Swapping residues in a minibinder for a Myxococcia cytochrome c domain-containing protein

The target is a cytochrome c domain-containing protein from Myxococcia.

Target sequence: MLLLPTMSNLAKADPEPKRPPPEAYALHCSGCHRLDGRGIPGIAPDLREIGVLLDVDGGRDYLGRVPGVAQAPVGDADLAALLNWVLTEIAHAPPDPAYTAREIAKLRAHPLRDPLAARRALLDPKP

Starting binder: SYSPEDQEELAIIKRNMRKYYRRQGMPVPEEITNDDVKRMAEQEGGEGFMIQMMALAMDDDDQ

A model of the two together, with the target as the first chain:
């Protein structure tokens, strides 16, 4: 007997409550819809390798000021949680201390104008 | 050339770019090319672009 589920709960999808990013990310991804963070060769970087940014002065600030992060369409607390999760679970480089909503709010208020130049300066500084 | 995993990641990125356009109130392009993805990644800072695409996959509180 194959019965369709009742339609009473499909009038409007419940808004997802705020949750830690791993739980929310997993619940929203069905099948192959979630990003692994592996990036695309020649197009977008591999997030598994970004931990090096935490090892340099200014790298922590860069990650909160880079335009994609600063302008991401989530609140400060959710963004801090996402960054902590990405760095911990994908990059295997947990930030110490963890990002907080307050720190993220300060950083994202001042987006970098030239993120490529800022990144280069962080990873290849002159002596 | 792109592996099946790279092609899947790229397809998800393009889907999330469409969501980005909708949230900005912009017309959603009929086609998003790989060059479009690369251009946006460069503009957003590559790490930032990837994190932004992951943020768009999270719950959308815009009701």
């Amino acid at each position: 007997m194959l019965l369709l589920p009742t339609m009473s709960n499909l009038a409007k999808a419940d808004p997802e409550p705020k949750r830690p990013p791993p739980e929310a990310y997993a619940l929203h991804c069905s099948g192959c819809h979630r990003l692994d963070g592996r990036g695309i060769p020649g197009i977008a970087p591999d997030l598994r390798e970004i931990g090096v940014l935490l090892d340099v002065d200014g790298g922590r600030d860069y990650l909160g000021r880079v335009p994609g992060v600063a302008q991401a369409p989530v609140g400060d607390a959710d963004l801090a949680a996402l960054l902590n999760w990405v760095l911990t679970e994908i990059a295997h480089a947990p930030p110490d201390p963890a990002y907080t909503a307050r720190e993220i709010a300060k950083l994202r208020a001042h987006p970098l104008r030239d993120p490529l130049a800022a990144r280069r300066a962080l990873l290849d500084p002159k002596p | 050339s792109y592996s099946p995993e790279d092609q899947e990641e790229l397809a998800i990125i393009k889907r999330n770019m469409r969501k980005y356009y909708r949230r900005q109130g912009m017309p959603v392009p009929e086609e998003i090319t790989n060059d479009d993805v690369k251009r946006m990644a460069e503009q957003e800072g590559g790490e930032g672009f990837m994190i932004q695409m992951m943020a768009l996959a999270m719950d959308d509180d815009d009701q």

All structures and binding outcomes here are computed, and none is measured.

Design 1. The binder receives p.Tyr2Phe + p.Glu44Ala + p.Leu56Lys. Tyr2 rests on target Ile40, Glu44 hydrogen-bonds to the backbone of target Gly68, and Leu56 lies against target Pro73. The design scores below the start, which remains the incumbent. Phe2 adds target Ile43, but Ala44 keeps only its main-chain bond and Lys56 hardly reaches the proline. Either loss could be responsible.

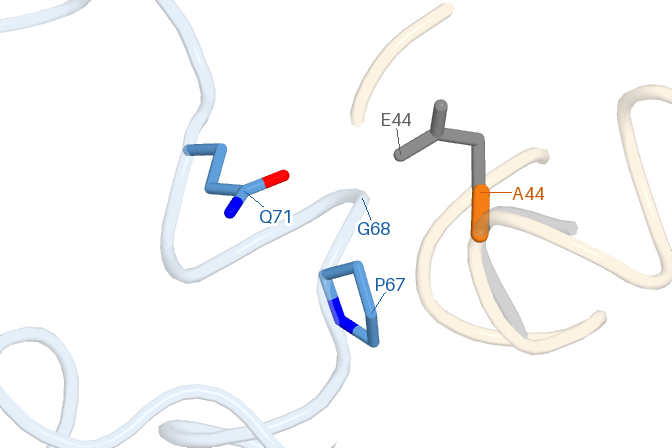
p.Glu44Ala beside target Pro67, Gly68 and Gln71, with the old side chain gray, the new one orange and target residues blue. Each close-up shows one of several predicted models, with close polar atoms joined by dashes; only those that persist from model to model count as bonds in the text.

Design 2. In p.Glu9Lys + p.Gln63Met, Glu9 starts out hydrogen-bonded to the target backbone from Asp36 to Arg38, while Gln63 has no lasting contact. The modelled interaction gets weaker. Lys9 trades like-charge repulsion with target Asp36 for a salt bridge but loses the backbone bonds, so matching charges is apparently not enough.

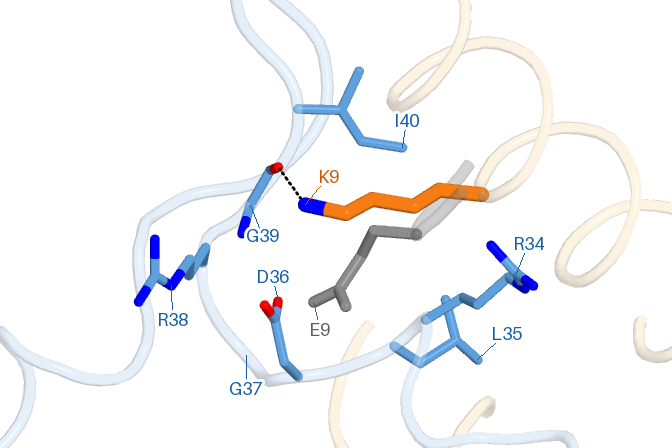
p.Glu9Lys and the target loop from Arg34 to Ile40.

Design 3. The swaps are p.Val37Ile + p.Lys38Arg + p.Phe49Gly. Val37 and Lys38 meet target Ile43, and Phe49 covers target Ala44. The combination is predicted to be severely damaging, and no reliable binding arrangement emerges. Glycine removes a large side chain and tends to loosen helices, making it a plausible but unproven cause.

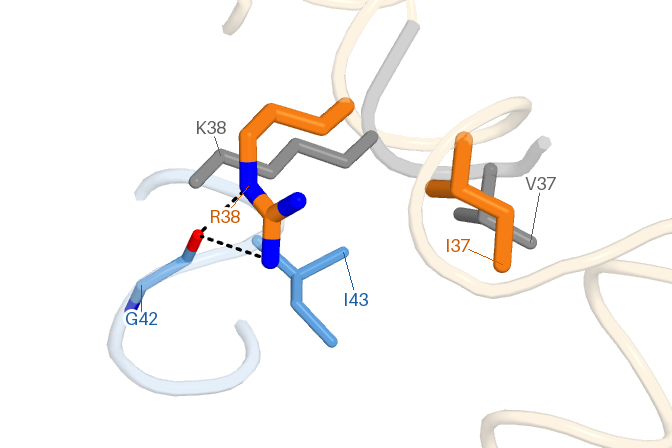
p.Lys38Arg and p.Val37Ile near target Gly42 and Ile43.

Design 4. With p.Glu9Met + p.Met58Tyr, the binder changes its loop-binding glutamate and a methionine touching target Leu82. This scores below the incumbent. Tyr58 adds target Pro21, but Met9 forms no hydrogen bonds, and binder Phe49 and Met50 lose packing, which may outweigh the gain.

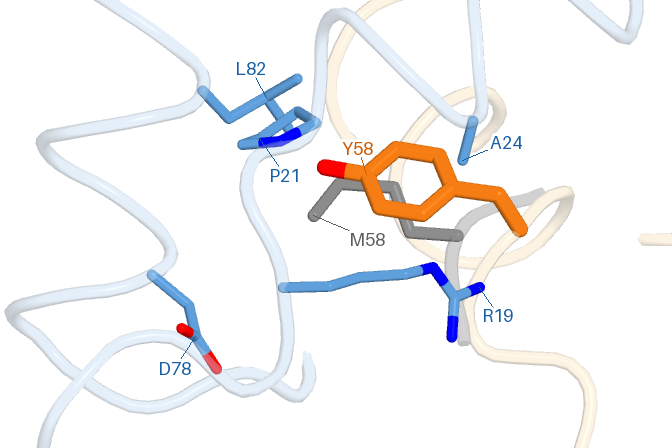
p.Met58Tyr among target Arg19, Pro21, Asp78 and Leu82.

Design 5. Next comes p.Arg15Phe + p.Met54Ser. Arg15 has no regular partner, whereas Met54 sits against target Leu35 and Ile90. The pair is predicted to be damaging. Ser54 only grazes the target, the binder shifts, and its Gln52, Leu56 and Met58 lose contacts. Serine is probably too small and polar for this hydrophobic patch.

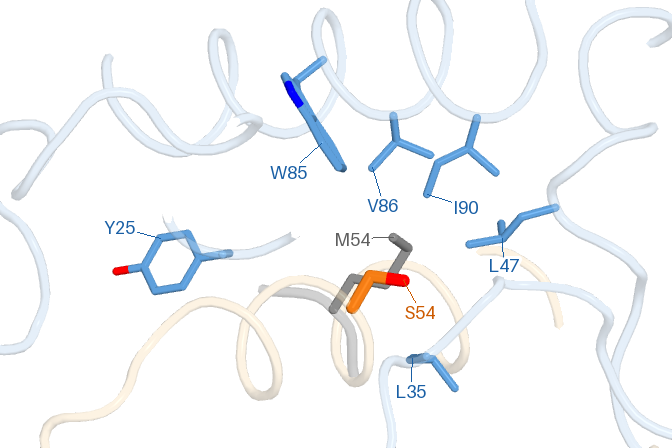
p.Met54Ser facing target Tyr25, Leu35, Leu47 and Ile90.

Design 6. This one carries p.Val37Met + p.Gln52Val + p.Asp59Gly. Val37 touches target Ile43, Gln52 touches target Gly68, and Asp59 has no steady partner. The modelled interaction gets much weaker. Met37 keeps its contact, but Val52 scarcely reaches the target. Valine and glycine are both poor helix formers and may unsettle the binder's third helix.

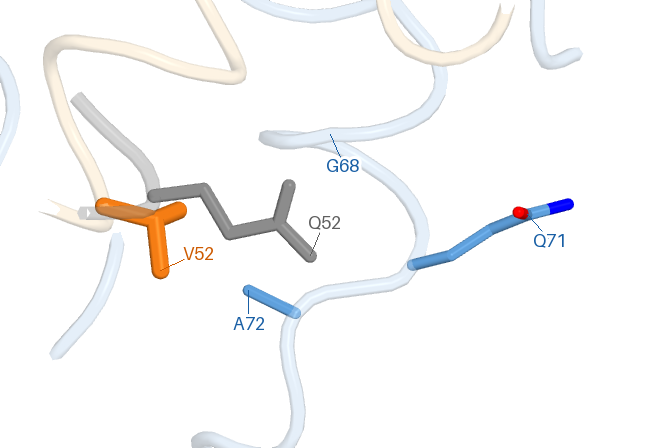
p.Gln52Val opposite target Gly68, Gln71 and Ala72.

Design 7. In p.Asn16Gly + p.Glu44Asp, the old asparagine brushes target Leu35 and the glutamate bonds to target Gly68. The result scores below the incumbent. Asp44 leaves Gly68 for target Val66 and Pro115, suggesting that it is too short to hold the original bonds, although a glycine in the first helix may also cost something.

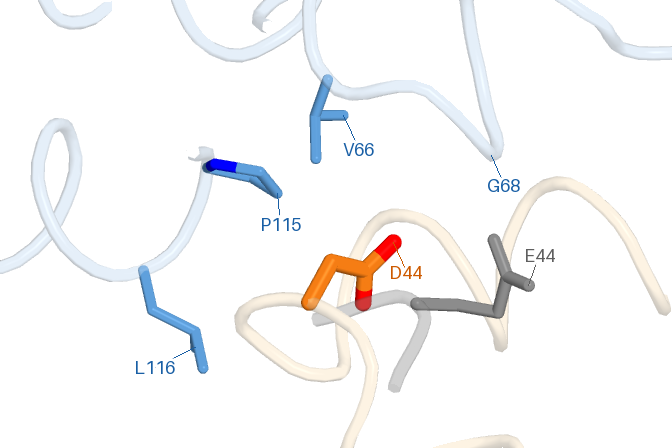
p.Glu44Asp near target Val66, Gly68 and Pro115, with the old binder overlaid on the new pose.

Design 8. The binder takes p.Glu9Ile + p.Ile13Leu + p.Glu47Asp. Glu9 and Ile13 touch target Leu35. Glu47 lies among hydrophobic residues, hydrogen-bonding to target Tyr62 and forming a salt bridge with target Arg119. The set is predicted to be tolerated, scoring level with the incumbent, which stays. Asp47 packs less but keeps both polar links, perhaps its essential job. Ile9 lacks the backbone bonds, so those are dispensable here, possibly offset by a new salt bridge from binder Glu5 to target Arg38.

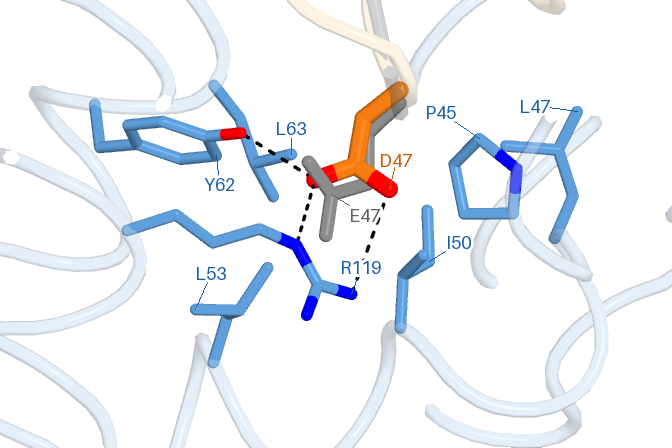
p.Glu47Asp with target Leu47, Ile50, Tyr62 and Arg119.

Design 9. Here p.Ala41Pro + p.Met54Ile replaces an alanine skimming target Ile43 and the methionine on target Leu35 and Ile90. The design scores far below the incumbent and has no dependable pose. Proline may disrupt the second helix, or branched isoleucine may fit poorly where flexible methionine does.

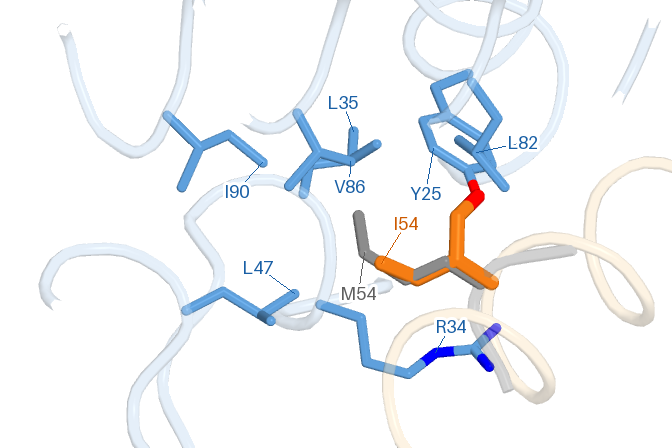
p.Met54Ile near target Tyr25, Leu35, Leu82 and Ile90.

Design 10. The swaps are p.Tyr2Ser + p.Gln52Phe + p.Ala57Tyr. Tyr2 contacts target Ile40, Gln52 contacts target Gly68, and Ala57 has no consistent contact. The modelled interaction gets weaker. Phe52 spreads across target Gly68 and Gln71 to Pro73, and Tyr57 reaches target Cys29 and Cys32, but binder Ser2 and Leu56 lose their footing. Added bulk may simply displace useful contacts.

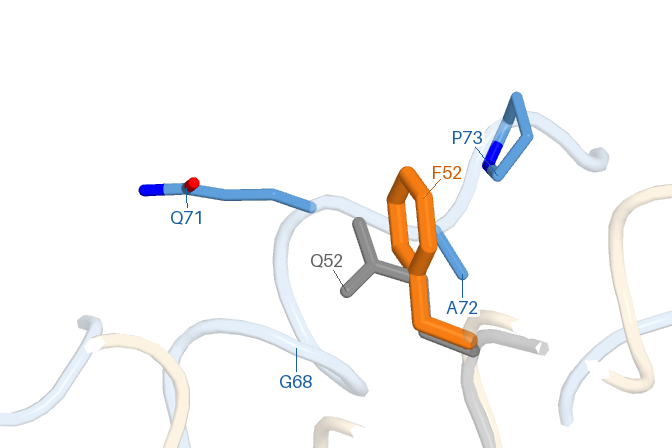
p.Gln52Phe over target Gly68, Gln71, Ala72 and Pro73.

Design 11. In p.Glu44Met + p.Gly46Met + p.Ile51Val, Glu44 begins bonded to target Gly68, Gly46 just grazes target Pro45, and Ile51 sits among target Leu47, Val69, Leu82 and Leu83. Together these are predicted to be damaging. Met46 packs against the proline, but Met44 cannot make a side-chain bond to Gly68 and Val51 no longer reaches Leu47, probably underfilling the pocket.

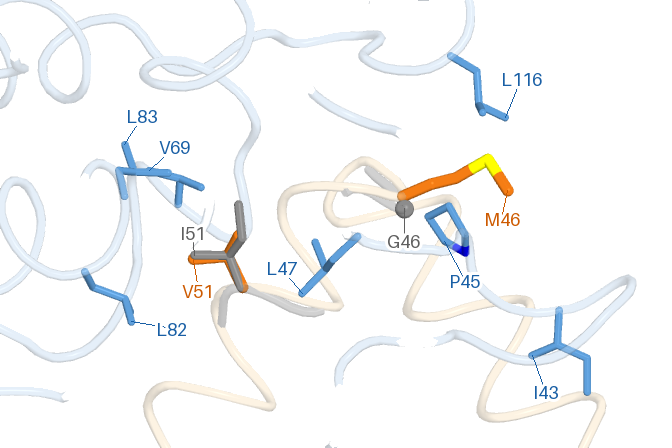
p.Ile51Val and p.Gly46Met with target Pro45, Leu47, Val69, Leu82 and Leu83.

Design 12. Now p.Glu9Tyr + p.Glu47Phe + p.Ile51Asp changes the residues facing the target's Asp36 loop, its Tyr62 and Arg119, and its leucine-lined pocket. This scores far below the incumbent, with no trustworthy pose. Burying Asp51's charge is probably costly, and Phe47 cannot form a salt bridge.

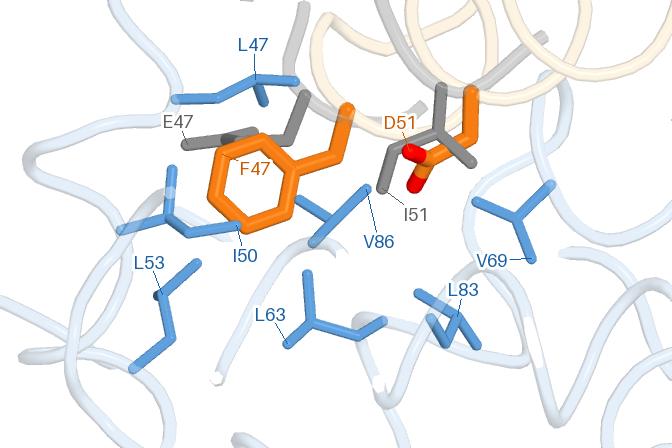
p.Glu47Phe and p.Ile51Asp, laid onto the earlier design's pose, near target Leu47, Ile50, Val69 and Leu83.

Design 13. With p.Glu9Tyr + p.Ile12Asp + p.Glu47Ile, the same two glutamates change alongside an isoleucine resting on target Arg34 and Leu35. The modelled interaction gets far weaker. Asp12 loses contact, Tyr9 keeps only target Ile40, and Ile47 keeps only target Ile50. Hydrophobicity at binder position 47 seems a poor substitute for its polar links, though all three swaps shed contacts.

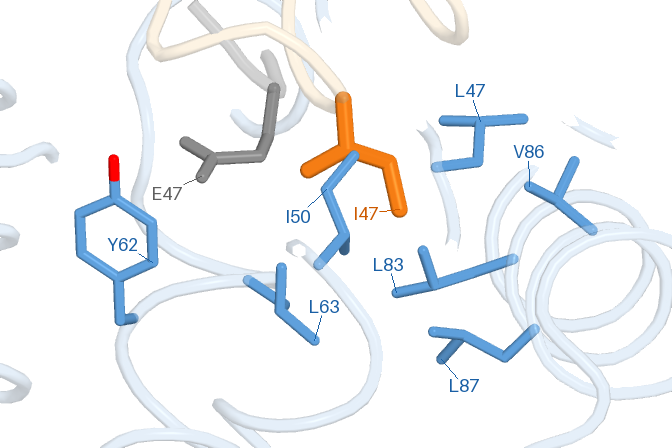
p.Glu47Ile among target Leu47, Ile50, Tyr62 and Leu63.

Design 14. Both residues in p.Glu44Gln + p.Gln52Leu start against target Gly68. The pair is predicted to be advantageous and becomes the incumbent. Gln44 preserves the hydrogen bonds without a charge, while helix-friendly Leu52 extends the packing to target Ala72. Either could explain the gain, which comes despite binder Leu56 leaving target Pro73.

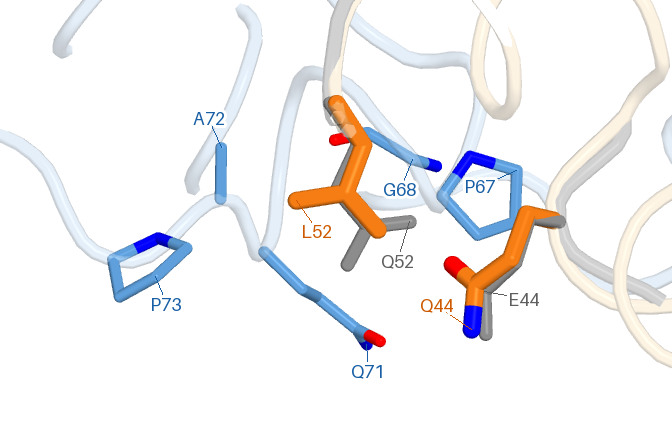
p.Glu44Gln and p.Gln52Leu around target Gly68, Gln71 and Ala72.

Design 15. The new incumbent receives p.Leu10Arg + p.Glu47Lys. Leu10 touches target Ile40, and Glu47 still engages target Tyr62 and Arg119. The design scores far below its parent. Arg10 keeps its contact, but Lys47 abandons both partners and bonds to the backbone of target Asp46. Reversing the charge beside Arg119 is the likelier cause.

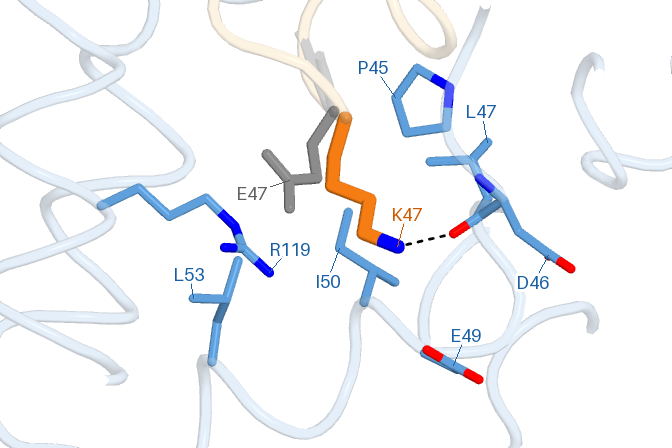
p.Glu47Lys near target Asp46, Leu47, Ile50 and Arg119.

Design 16. The swaps are p.Glu8Arg + p.Asn34Ile + p.Ile51Phe. Glu8 has no stable contact, Asn34 now only brushes target Ile43, and Ile51 touches target Leu47, Val69 and Leu82. The modelled interaction gets stronger, making this the incumbent. Phe51 gives up Leu47 but adds target Ile50, Leu83 and Val86, Ile34 settles onto Ile43, and Arg8 grazes target Cys32. Fuller hydrophobic packing is the likely reason, though no swap is tested alone.

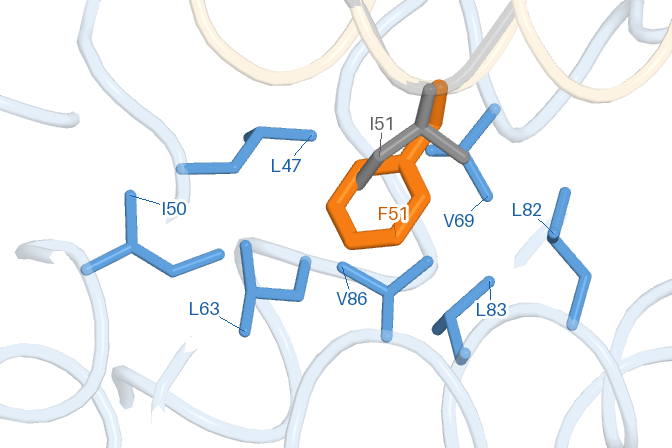
p.Ile51Phe within target Ile50, Val69, Leu82, Leu83 and Val86.

Design 17. In p.Glu9Gln + p.Gly45Leu, Glu9 initially bonds to the target backbone from Asp36 to Gly39, and loop residue Gly45 lightly touches target Val66 and Pro115. These swaps are predicted to be highly damaging. Leu45 packs broadly, including on target Tyr62 and Arg119, but Gln9 loses most of the original bonds and binder Asp6 loses its salt bridge to target Arg38. The binder's loop may also need glycine's flexibility.

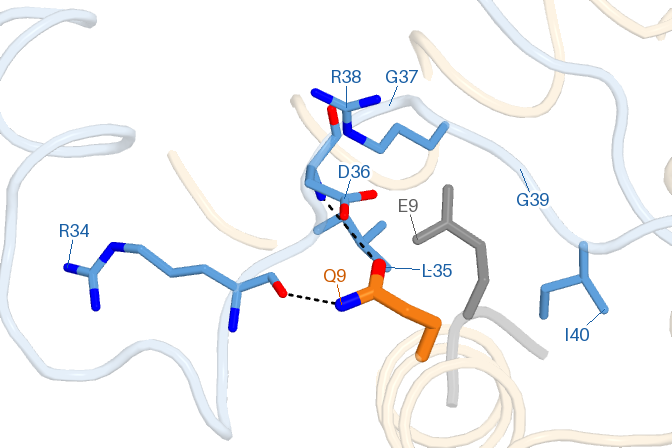
p.Glu9Gln against the target loop from Arg34 to Ile40.

The best overall is design 16, carrying p.Glu8Arg + p.Asn34Ile + p.Glu44Gln + p.Ile51Phe + p.Gln52Leu. It scores far above the start, and its interface is predicted with confidence.

Final binder: SYSPEDQRELAIIKRNMRKYYRRQGMPVPEEITIDDVKRMAEQQGGEGFMFLMMALAMDDDDQ

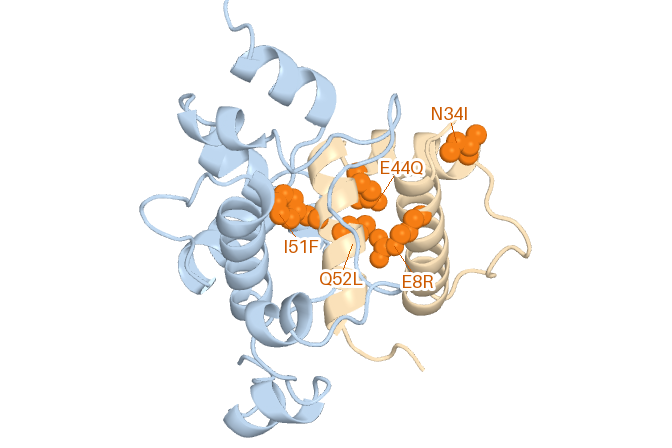
The final complex, with the target pale blue, the binder pale orange and side chains that differ from the start as orange spheres.

Because the swaps come in groups, each preference is an inference. The predictions favor a hydrophobic face on the binder's third helix: phenylalanine at 51 for the pocket around target Val69, Leu83 and Val86, methionine at 54 against target Leu35 and Leu82, and leucine at 52 over target Gly68 and Ala72. Binder Phe49 and Met50 cover target Ala44, while Ile12, Ile13 and Ile34 meet the hydrophobic side chains of target Leu35, Ile40 and Ile43.

Among the binder's polar positions, the predictions favor an acid at 47 for target Tyr62 and Arg119, and glutamine at 44 for the target's Gly68 backbone. Glutamate at 9 suits the target's Asp36 to Gly39 backbone despite the nearby like charge, although isoleucine is tolerated in one combination. They argue against removing or reversing the charge at 47, placing small or polar residues at 51 and 54, introducing glycine or proline into helices, and adding bulk at the expense of established contacts.